Biochemist: The target is a rhodanese-like domain-containing protein, with this sequence: MAQSISVQDFNKLPLDADSIVLDTRNTLDYTKNHLSHSLSIPAAILPRQLKNLDPKKLYYILSYTGRRSEALADQLTASGFRAVYIIGGMEALQSSVA

The starting binder is an antibody Fv: VH: QVQLQESGPGLVKPSETLSLTCTVSGFSISRYDLHWVRQAPGKGLEWLGVIYIEGDIDYNTPFTSRLTISVDTSKNQFSLKLSSVTAADTAVYYCARWSDSDDDHWGQGTLVTVSS VL: EIVLTQSPDFQSVTPKEKVTITCRASQSVRNWLHWYQQKPDQSPKLLIKHASELASGIPSRFSGSGSGTDFTLTINSLEAEDAATYYCQQDYRPPYTFGQGTKLEIK

A model of the two together, with the target as the first chain:
Amino acid sequence: MAQSISVQDFNKLPLDADSIVLDTRNTLDYTKNHLSHSLSIPAAILPRQLKNLDPKKLYYILSYTGRRSEALADQLTASGFRAVYIIGGMEALQSSVA
Amino acid sequence: QVQLQESGPGLVKPSETLSLTCTVSGFSISRYDLHWVRQAPGKGLEWLGVIYIEGDIDYNTPFTSRLTISVDTSKNQFSLKLSSVTAADTAVYYCARWSDSDDDHWGQGTLVTVSS
Amino acid sequence: EIVLTQSPDFQSVTPKEKVTITCRASQSVRNWLHWYQQKPDQSPKLLIKHASELASGIPSRFSGSGSGTDFTLTINSLEAEDAATYYCQQDYRPPYTFGQGTKLEIK
């Protein structure tokens, strides 16, 4: 099962080339505003895109509210990827920027 | 106040299409996952499907060939169409908003009877 | 598909007694298991979310426990207004599912 990370802890991370955020929101919202160091892979297509992901990276799974992130991260983990889901999703990340 | 209300014909003939609309107020439908659930008289609750914030849809397995969920953001409405109905589709139909951080909100339900 | 099996299907209970209802999932749903109360001619009402979190406005006599596959709803001191049908529900993995329901009656 995939592990979680709080927004507070995530905001403290020094993201590097060995990790990346998978933004599973729709493409339009990604285009409007997204984290640096992220890729747009909408939730509906993520299962079909696993073969295109580097299995050596650590993936942080981001959704709108965190609701779908846990199950998506578990799916990546079951497929041999390293995945952590961000608790509260983009909604929580946007609220933490004060 | 958050409200959801189902509307549509209460009587549908066998083999025809059941069509319902959920009108919502107090929130934008584009910001929440939205569900349809039904309950046959005297029976348990049956989940029909969801349209996610992301825009994609999941249907319950028996309904994948007959059920269409759609949204009209300009009217703050989402809809259900169930084709080729039989008496087994007679039920109270609910629309609902489920949330992790907020309480659930359900419509009052609408009875649809499938009969000649 | 994740099947939720409740026990018992029906129970007749004396007021002020403790009631326990179980829900078993055919595979793990982590803590994505919720409990609903439904009275005749009403919409379902959320009681417990995420296995153990009391929903807003729900009396503290209601509690939930469990994780993974085995879950319990407890009513510590049954009141007459608790006569209803109770459902467990999972939204971990689609298709989302409900248990078959447990009908509680007051003696």
């Amino acid at each position: 099962m995939a592990q979680s990370i709080s927004v507070q802890d995530f905001n403290k991370l020094p993201l590097d080339a060995d990790s990346i955020v998978l933004d599973t929101r729709n493409t339009l919202d990604y285009t409007k505003n997204h984290l640096s160091h992220s890729l747009s892979i909408p939730a509906a297509i993520l299962p079909r895109q696993l073969k295109n992901l580097d299995p050596k990276k650590l993936y942080y799974i981001l959704s709108y509210t965190g609701r779908r992130s846990e199950a998506l991260a578990d799916q990546l983990t079951a497929s041999g990827f390293r995945a952590v889901y961000i608790i509260g999703g983009m909604e929580a990340l946007q609220s933490s920027v004060a | 106040q958050v409200q959801l209300q189902e509307s549509g014909p209460g009587l549908v003939k066998p083999s025809e299409t059941l069509s319902l609309t959920c009108t919502v107020s107090g929130f934008s439908i584009s910001r929440y996952d939205l569900h349809w659930v039904r309950q046959a008289p005297g029976k348990g609750l049956e989940w029909l499907g969801v349209i996610y914030i992301e825009g994609d849809i999941d249907y319950n397995t028996p309904f994948t060939s007959r059920l269409t969920i759609s949204v009209d953001t300009s009217k703050n409405q989402f809809s259900l169409k169930l084709s080729s109905v039989t008496a087994a589709d007679t039920a109270v139909y609910y629309c609902a908003r489920w949330s992790d951080s907020d309480d659930d909100h359900w419509g009052q339900g609408t009875l649809v009877t499938v009969s000649s | 598909e994740i099947v939720l099996t409740q026990s018992p299907d029906f129970q007749s209970v004396t007021p002020k007694e403790k009631v326990t209802i179980t829900c078993r999932a055919s595979q793990s749903v982590r803590n994505w298991l919720h409990w609903y109360q439904q009275k005749p001619d009403q919409s379902p009402k959320l009681l417990i979310k995420h296995a153990s979190e009391l929903a807003s406005g729900i009396p503290s006599r209601f509690s939930g426990s469990g994780s993974g596959t085995d879950f319990t709803l407890t009513i510590n001191s049954l009141e007459a207004e608790d006569a209803a049908t109770y459902y467990c529900q999972q939204d971990y993995r689609p298709p989302y599912t409900f248990g078959q329901g447990t009908k509680l009656e007051i003696k």

Where do they meet?

Structural biologist: Every structure and binding outcome here is computed, not measured. Numbering is sequential along each chain, with H: and L: marking the antibody's heavy and light chains and target residues left unprefixed.

The site spans helices and nearby loops. Helical Arg67 forms salt bridges with H:Asp33, H:Asp100 and L:Asp91, while Arg68 pairs with H:Glu54 and H:Asp56. The heavy chain also covers Tyr64 in a loop, and the light chain meets acidic Glu70 and Asp74.

Biochemist: What does the first step, H:S101K/L:Y96F, do?

Structural biologist: It is predicted to be beneficial and becomes the running best. In CDR-H3, H:Ser101 has no lasting partner, whereas the longer, positive lysine forms a salt bridge with Glu91. Neither aromatic residue at L:96, in CDR-L3, makes steady target contact. The bridge is a tempting explanation, but the mutations arrive together, so neither can take the credit.

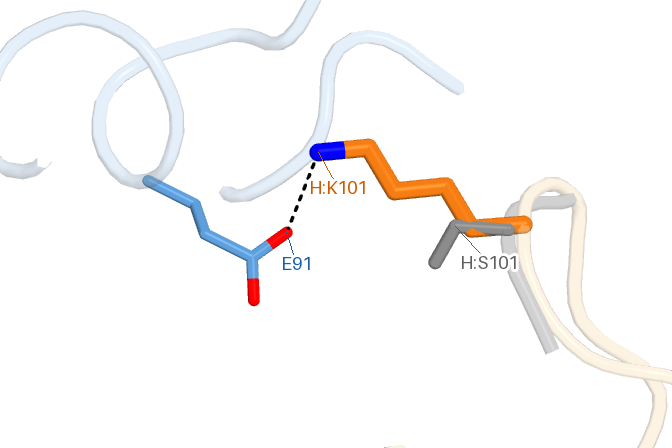
H:S101K beside Glu91, with the old side chain gray, the new one orange and the target blue. Throughout, dashed lines are the polar contacts of just the one model drawn; a bond that most other predictions lack is treated as absent in the text.

Biochemist: And H:I53V/H:E54S?

Structural biologist: That pair is predicted to be strongly deleterious. In the running best, both CDR-H2 residues rest against Tyr64, and H:Glu54 also pairs with Arg68. The variant cannot be placed reliably. Shortening both side chains and removing a charge plausibly loosens this patch.

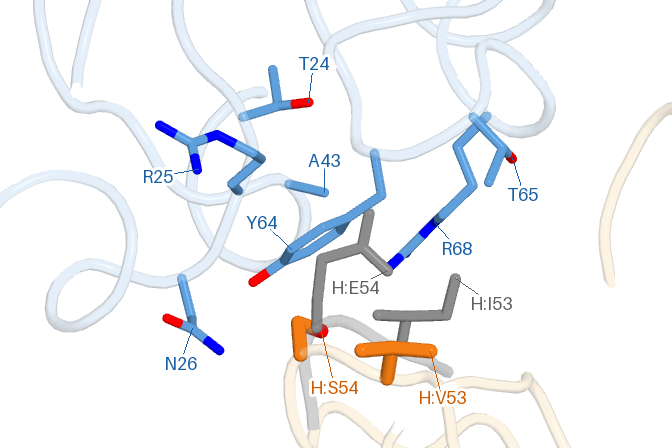
H:I53V/H:E54S overlaid on the earlier pose, near Tyr64 and Arg68.

Biochemist: How does L:R30K fare?

Structural biologist: The prediction is strongly deleterious. L:Arg30, in CDR-L1, lies against Met1 and Glu70, hydrogen-bonds to the Ala2 backbone and forms salt bridges with Glu70 and Asp74. Lysine keeps both bridges and the Met1 contact, but loses the backbone bond and the packing against Glu70. A new bridge from H:Arg31 to Glu91 does not compensate. Arginine's broad guanidinium group apparently supplies more than charge.

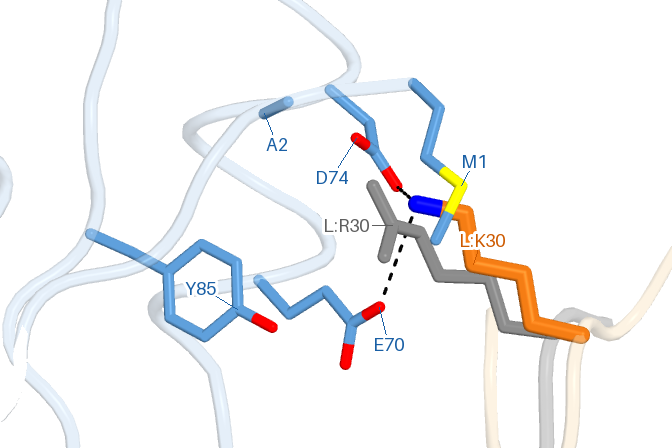
L:R30K with Met1, Ala2, Glu70 and Asp74.

Biochemist: What about H:R31N?

Structural biologist: It too is predicted to be highly deleterious. In the running best, this CDR-H1 arginine makes a salt bridge with Asp29. The shorter, uncharged asparagine finds no regular partner, suggesting that this peripheral charge matters.

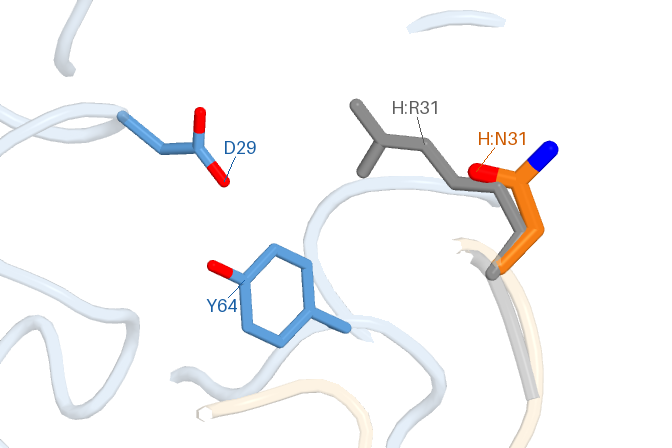
H:R31N near Asp29 and Tyr64.

Biochemist: What happens with H:D100E?

Structural biologist: This mutation is predicted to be beneficial and joins the running best. The CDR-H3 aspartate both lies against Arg67 and forms a salt bridge with it. Glutamate, one methylene longer, retains only the packing, so the contacts do not explain the gain.

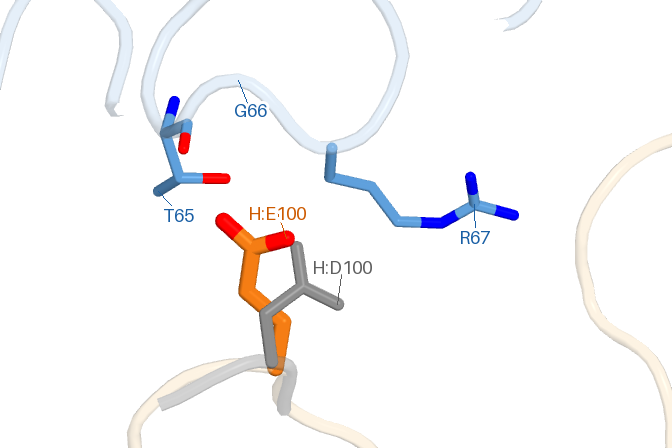
H:D100E beside Thr65, Gly66 and Arg67.

Biochemist: And H:Y52E/H:K101H?

Structural biologist: Together they are predicted to be strongly deleterious. They replace the CDR-H2 ring that leans on Arg68 and the CDR-H3 lysine that pairs with Glu91, and no dependable pose emerges. Glutamate lacks the flat aromatic face and histidine is mostly uncharged, so either could contribute.

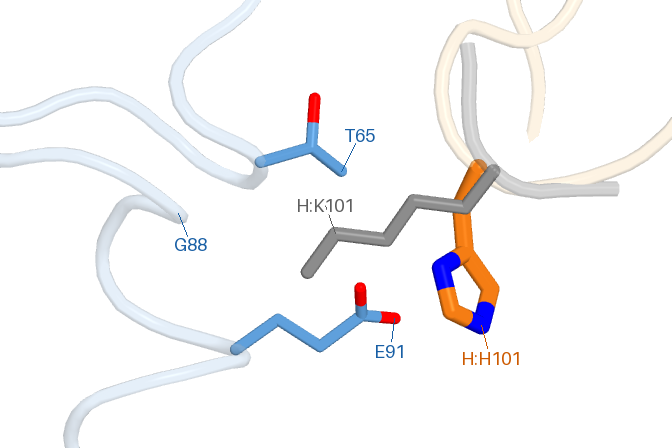
H:K101H overlaid on the earlier pose, near Thr65, Gly88 and Glu91.

Biochemist: How about H:D56L/L:Y92Q?

Structural biologist: A large deleterious effect is predicted. H:Asp56, in CDR-H2, touches Ala44 and pairs with Arg68, while L:Tyr92, in CDR-L3, covers Ala71 and hydrogen-bonds to Asp74. The variant's placement is uncertain. Leucine cannot form a salt bridge and glutamine has no ring, but their effects cannot be separated.

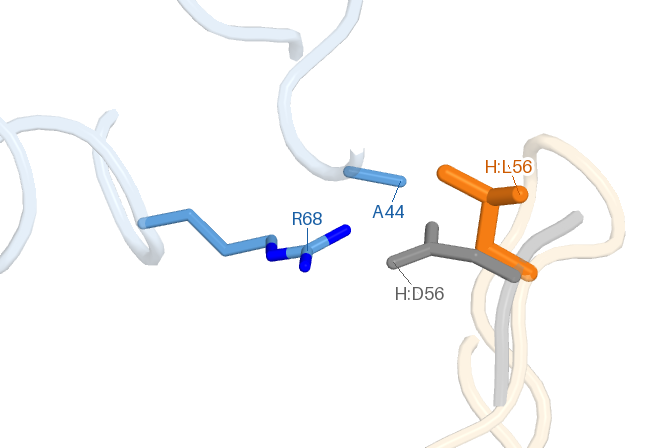
H:D56L overlaid on the earlier pose, with Ala44 and Arg68.

Biochemist: What does H:E54D do?

Structural biologist: It is predicted to be sharply deleterious. Glutamate fits against Arg25, Tyr64 and Arg68 in the running best. Aspartate keeps the Arg68 salt bridge and the Tyr64 contact, but trades its packing against both arginines for Asn26. Since the charge is unchanged, reach probably makes the difference.

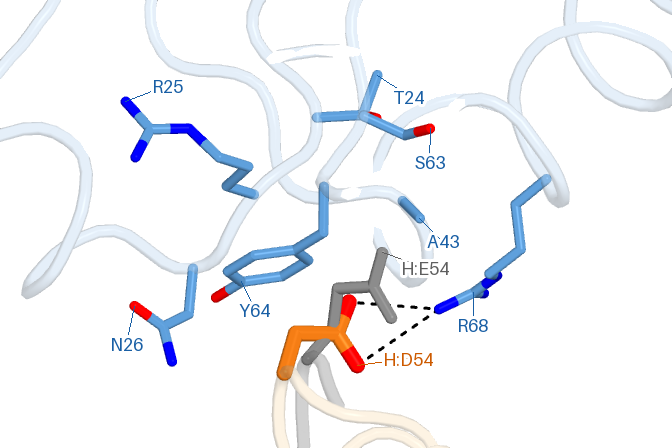
H:E54D among Arg25, Asn26, Tyr64 and Arg68.

Biochemist: And H:D56Y?

Structural biologist: This step is also predicted to be strongly deleterious. Tyrosine contacts Ala44, Ile45 and Arg48 but gives up the Arg68 salt bridge. The binder shifts, and although neighboring residues find new contacts, H:Ile53 and H:Glu54 both leave Tyr64, and H:Glu54 leaves Arg25. A small acid seems to seat CDR-H2 better than a bulky ring.

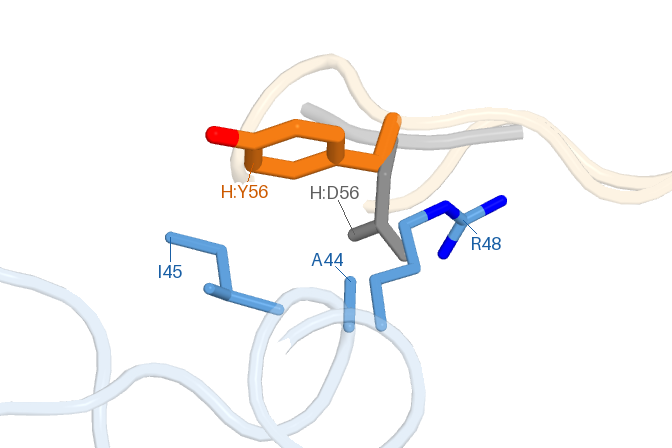
H:D56Y near Ala44, Ile45 and Arg48, with the old binder overlaid on the new pose.

Biochemist: What comes of H:E100Q?

Structural biologist: The predicted effect is highly deleterious. Both side chains rest against Arg67, so the contacts offer no explanation. Glutamine is similar in size but uncharged, which suggests that attraction to Arg67 matters even without a salt bridge.

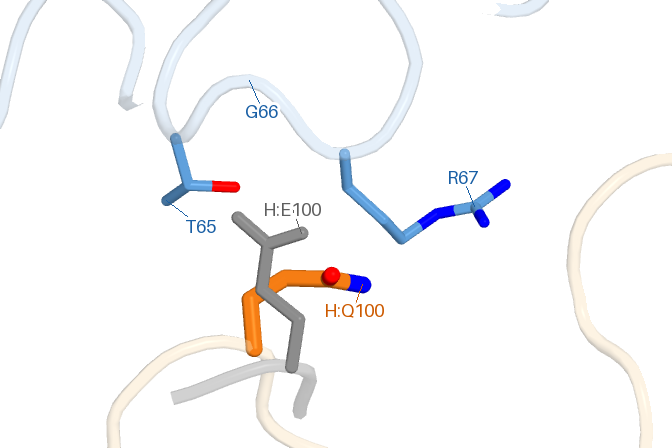
H:E100Q beside Thr65, Gly66 and Arg67.

Biochemist: How does L:W32E compare?

Structural biologist: It is predicted to be strongly deleterious. This CDR-L1 tryptophan lies across Arg67 and Glu70 and hydrogen-bonds to the latter. With glutamate, the complex has no trustworthy arrangement. Placing a smaller, negative side chain beside Glu70 may be the problem.

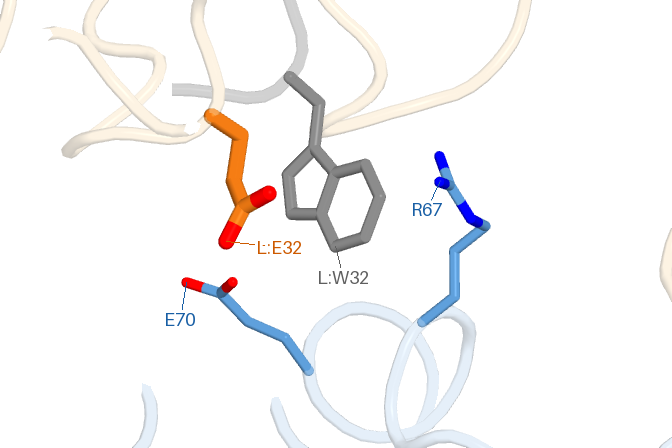
L:W32E with Arg67 and Glu70.

Biochemist: What about H:Y52E alone?

Structural biologist: By itself it is predicted to be severely deleterious. The packing against Arg68 disappears, and glutamate instead hydrogen-bonds to Thr27 and touches Pro42. The binder moves, taking H:Ile53 and H:Glu54 off Tyr64 and bringing H:Arg31 near the similarly charged Lys32. The ring probably helps orient the loop. This mutation could account for the earlier paired result, though that does not clear H:K101H.

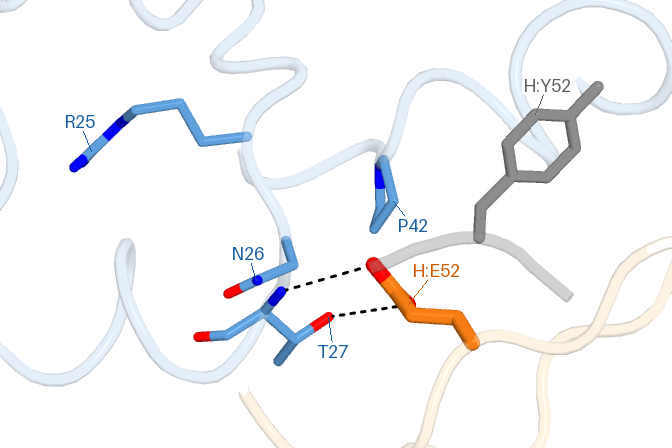
H:Y52E near Thr27 and Pro42, with the old binder overlaid on the new pose.

Biochemist: And H:E54H/L:S28M?

Structural biologist: The prediction is strongly deleterious. Histidine replaces the acid that pairs with Arg68, while methionine replaces a CDR-L1 serine that only grazes Met1. The new contacts are too uncertain to describe. The other results at H:54 make histidine the likelier cause, but it is not isolated here.

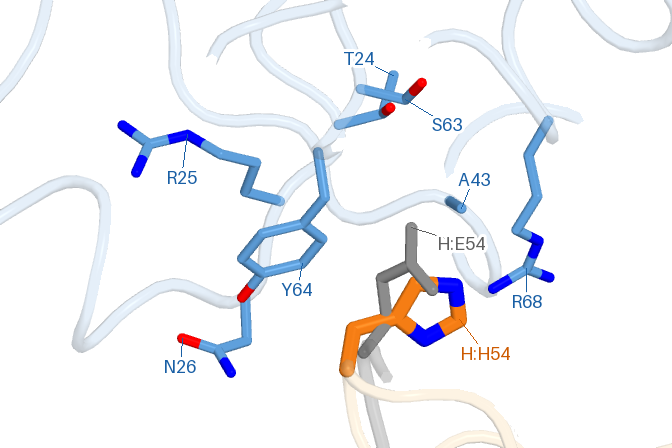
H:E54H overlaid on the earlier pose, near Arg25, Tyr64 and Arg68.

Biochemist: What does L:W32R do?

Structural biologist: It is predicted to be beneficial and is carried into the running best. Arginine still lies against Arg67, but loses tryptophan's contacts with Glu70 and puts two positive charges close together. The contacts do not explain the improvement. Arginines can stack when nearby acids offset their repulsion, although that is only a possibility here.

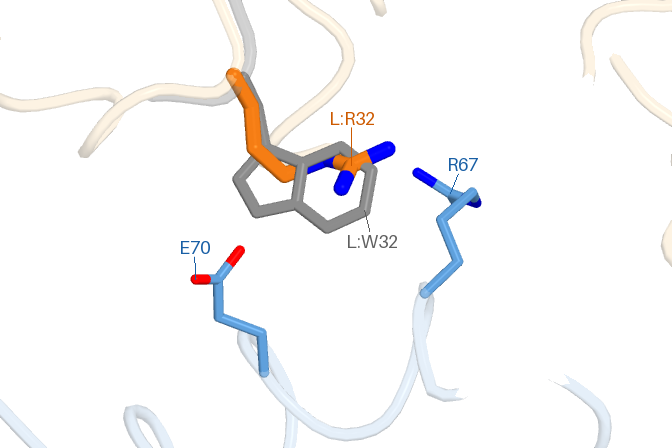
L:W32R with Arg67 and Glu70.

Biochemist: And H:K101S/L:R93L?

Structural biologist: That pair is predicted to be neutral, so the running best stands. By now H:Lys101 only brushes Glu91, and serine makes no lasting contact. In CDR-L3, L:Arg93 skims Ala71 and Asp74, and leucine skims just Ala71. Both positions appear marginal in this background, another reason for caution about crediting the lysine in the first step.

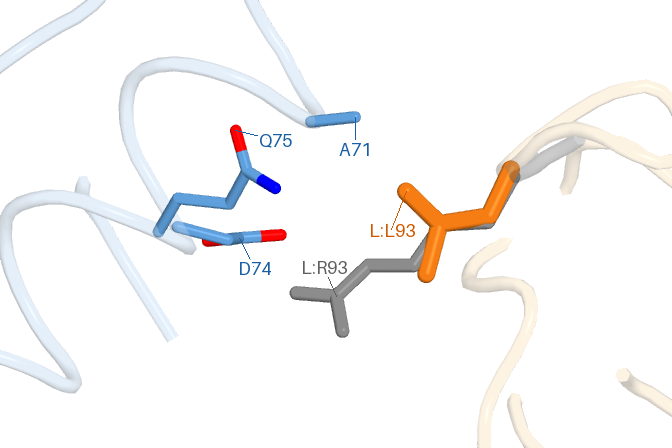
L:R93L near Ala71, Asp74 and Gln75.

Biochemist: Which variant ranks highest overall?

Structural biologist: The one carrying H:D100E/H:S101K/L:W32R/L:Y96F. That combination is predicted to be strongly beneficial relative to the start, with a confidently modelled interface. Its sequence is: VH: QVQLQESGPGLVKPSETLSLTCTVSGFSISRYDLHWVRQAPGKGLEWLGVIYIEGDIDYNTPFTSRLTISVDTSKNQFSLKLSSVTAADTAVYYCARWSEKDDDHWGQGTLVTVSS VL: EIVLTQSPDFQSVTPKEKVTITCRASQSVRNRLHWYQQKPDQSPKLLIKHASELASGIPSRFSGSGSGTDFTLTINSLEAEDAATYYCQQDYRPPFTFGQGTKLEIK

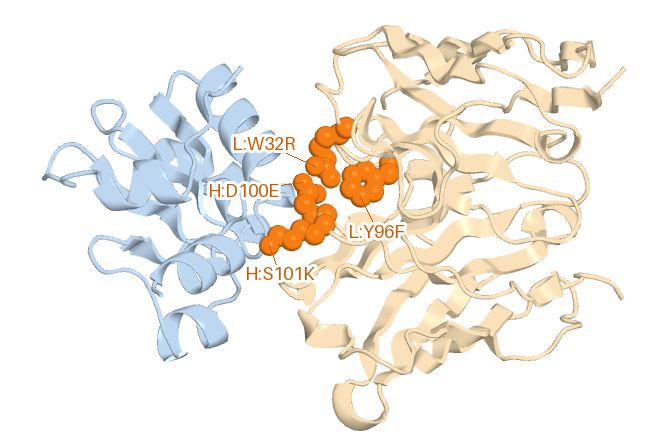
The whole final complex, with the target pale blue, the binder pale orange and side chains that differ from the start as orange spheres.

Biochemist: So what does this target want from a binder?

Structural biologist: The predictions favor acids around its two helical arginines: H:Asp33, H:Glu100 and L:Asp91 for Arg67, and H:Glu54 and H:Asp56 for Arg68. Length counts, with glutamate preferred over aspartate at H:54 and H:100. They also favor a ring at H:52 against Arg68, arginine at L:30 to engage Glu70, Asp74 and the Ala2 backbone, and arginine over tryptophan at L:32. H:Ile53 on Tyr64 and L:Tyr92 on Ala71 and Asp74 complete the modelled interface, though neither is varied alone.

The changes they disfavor are acids at H:52 or L:32, a bulky residue at H:56, lysine at L:30 and loss of charge at H:31 or H:100. Matching charge is not enough in these models, because each side chain also needs a shape and reach that suit its position.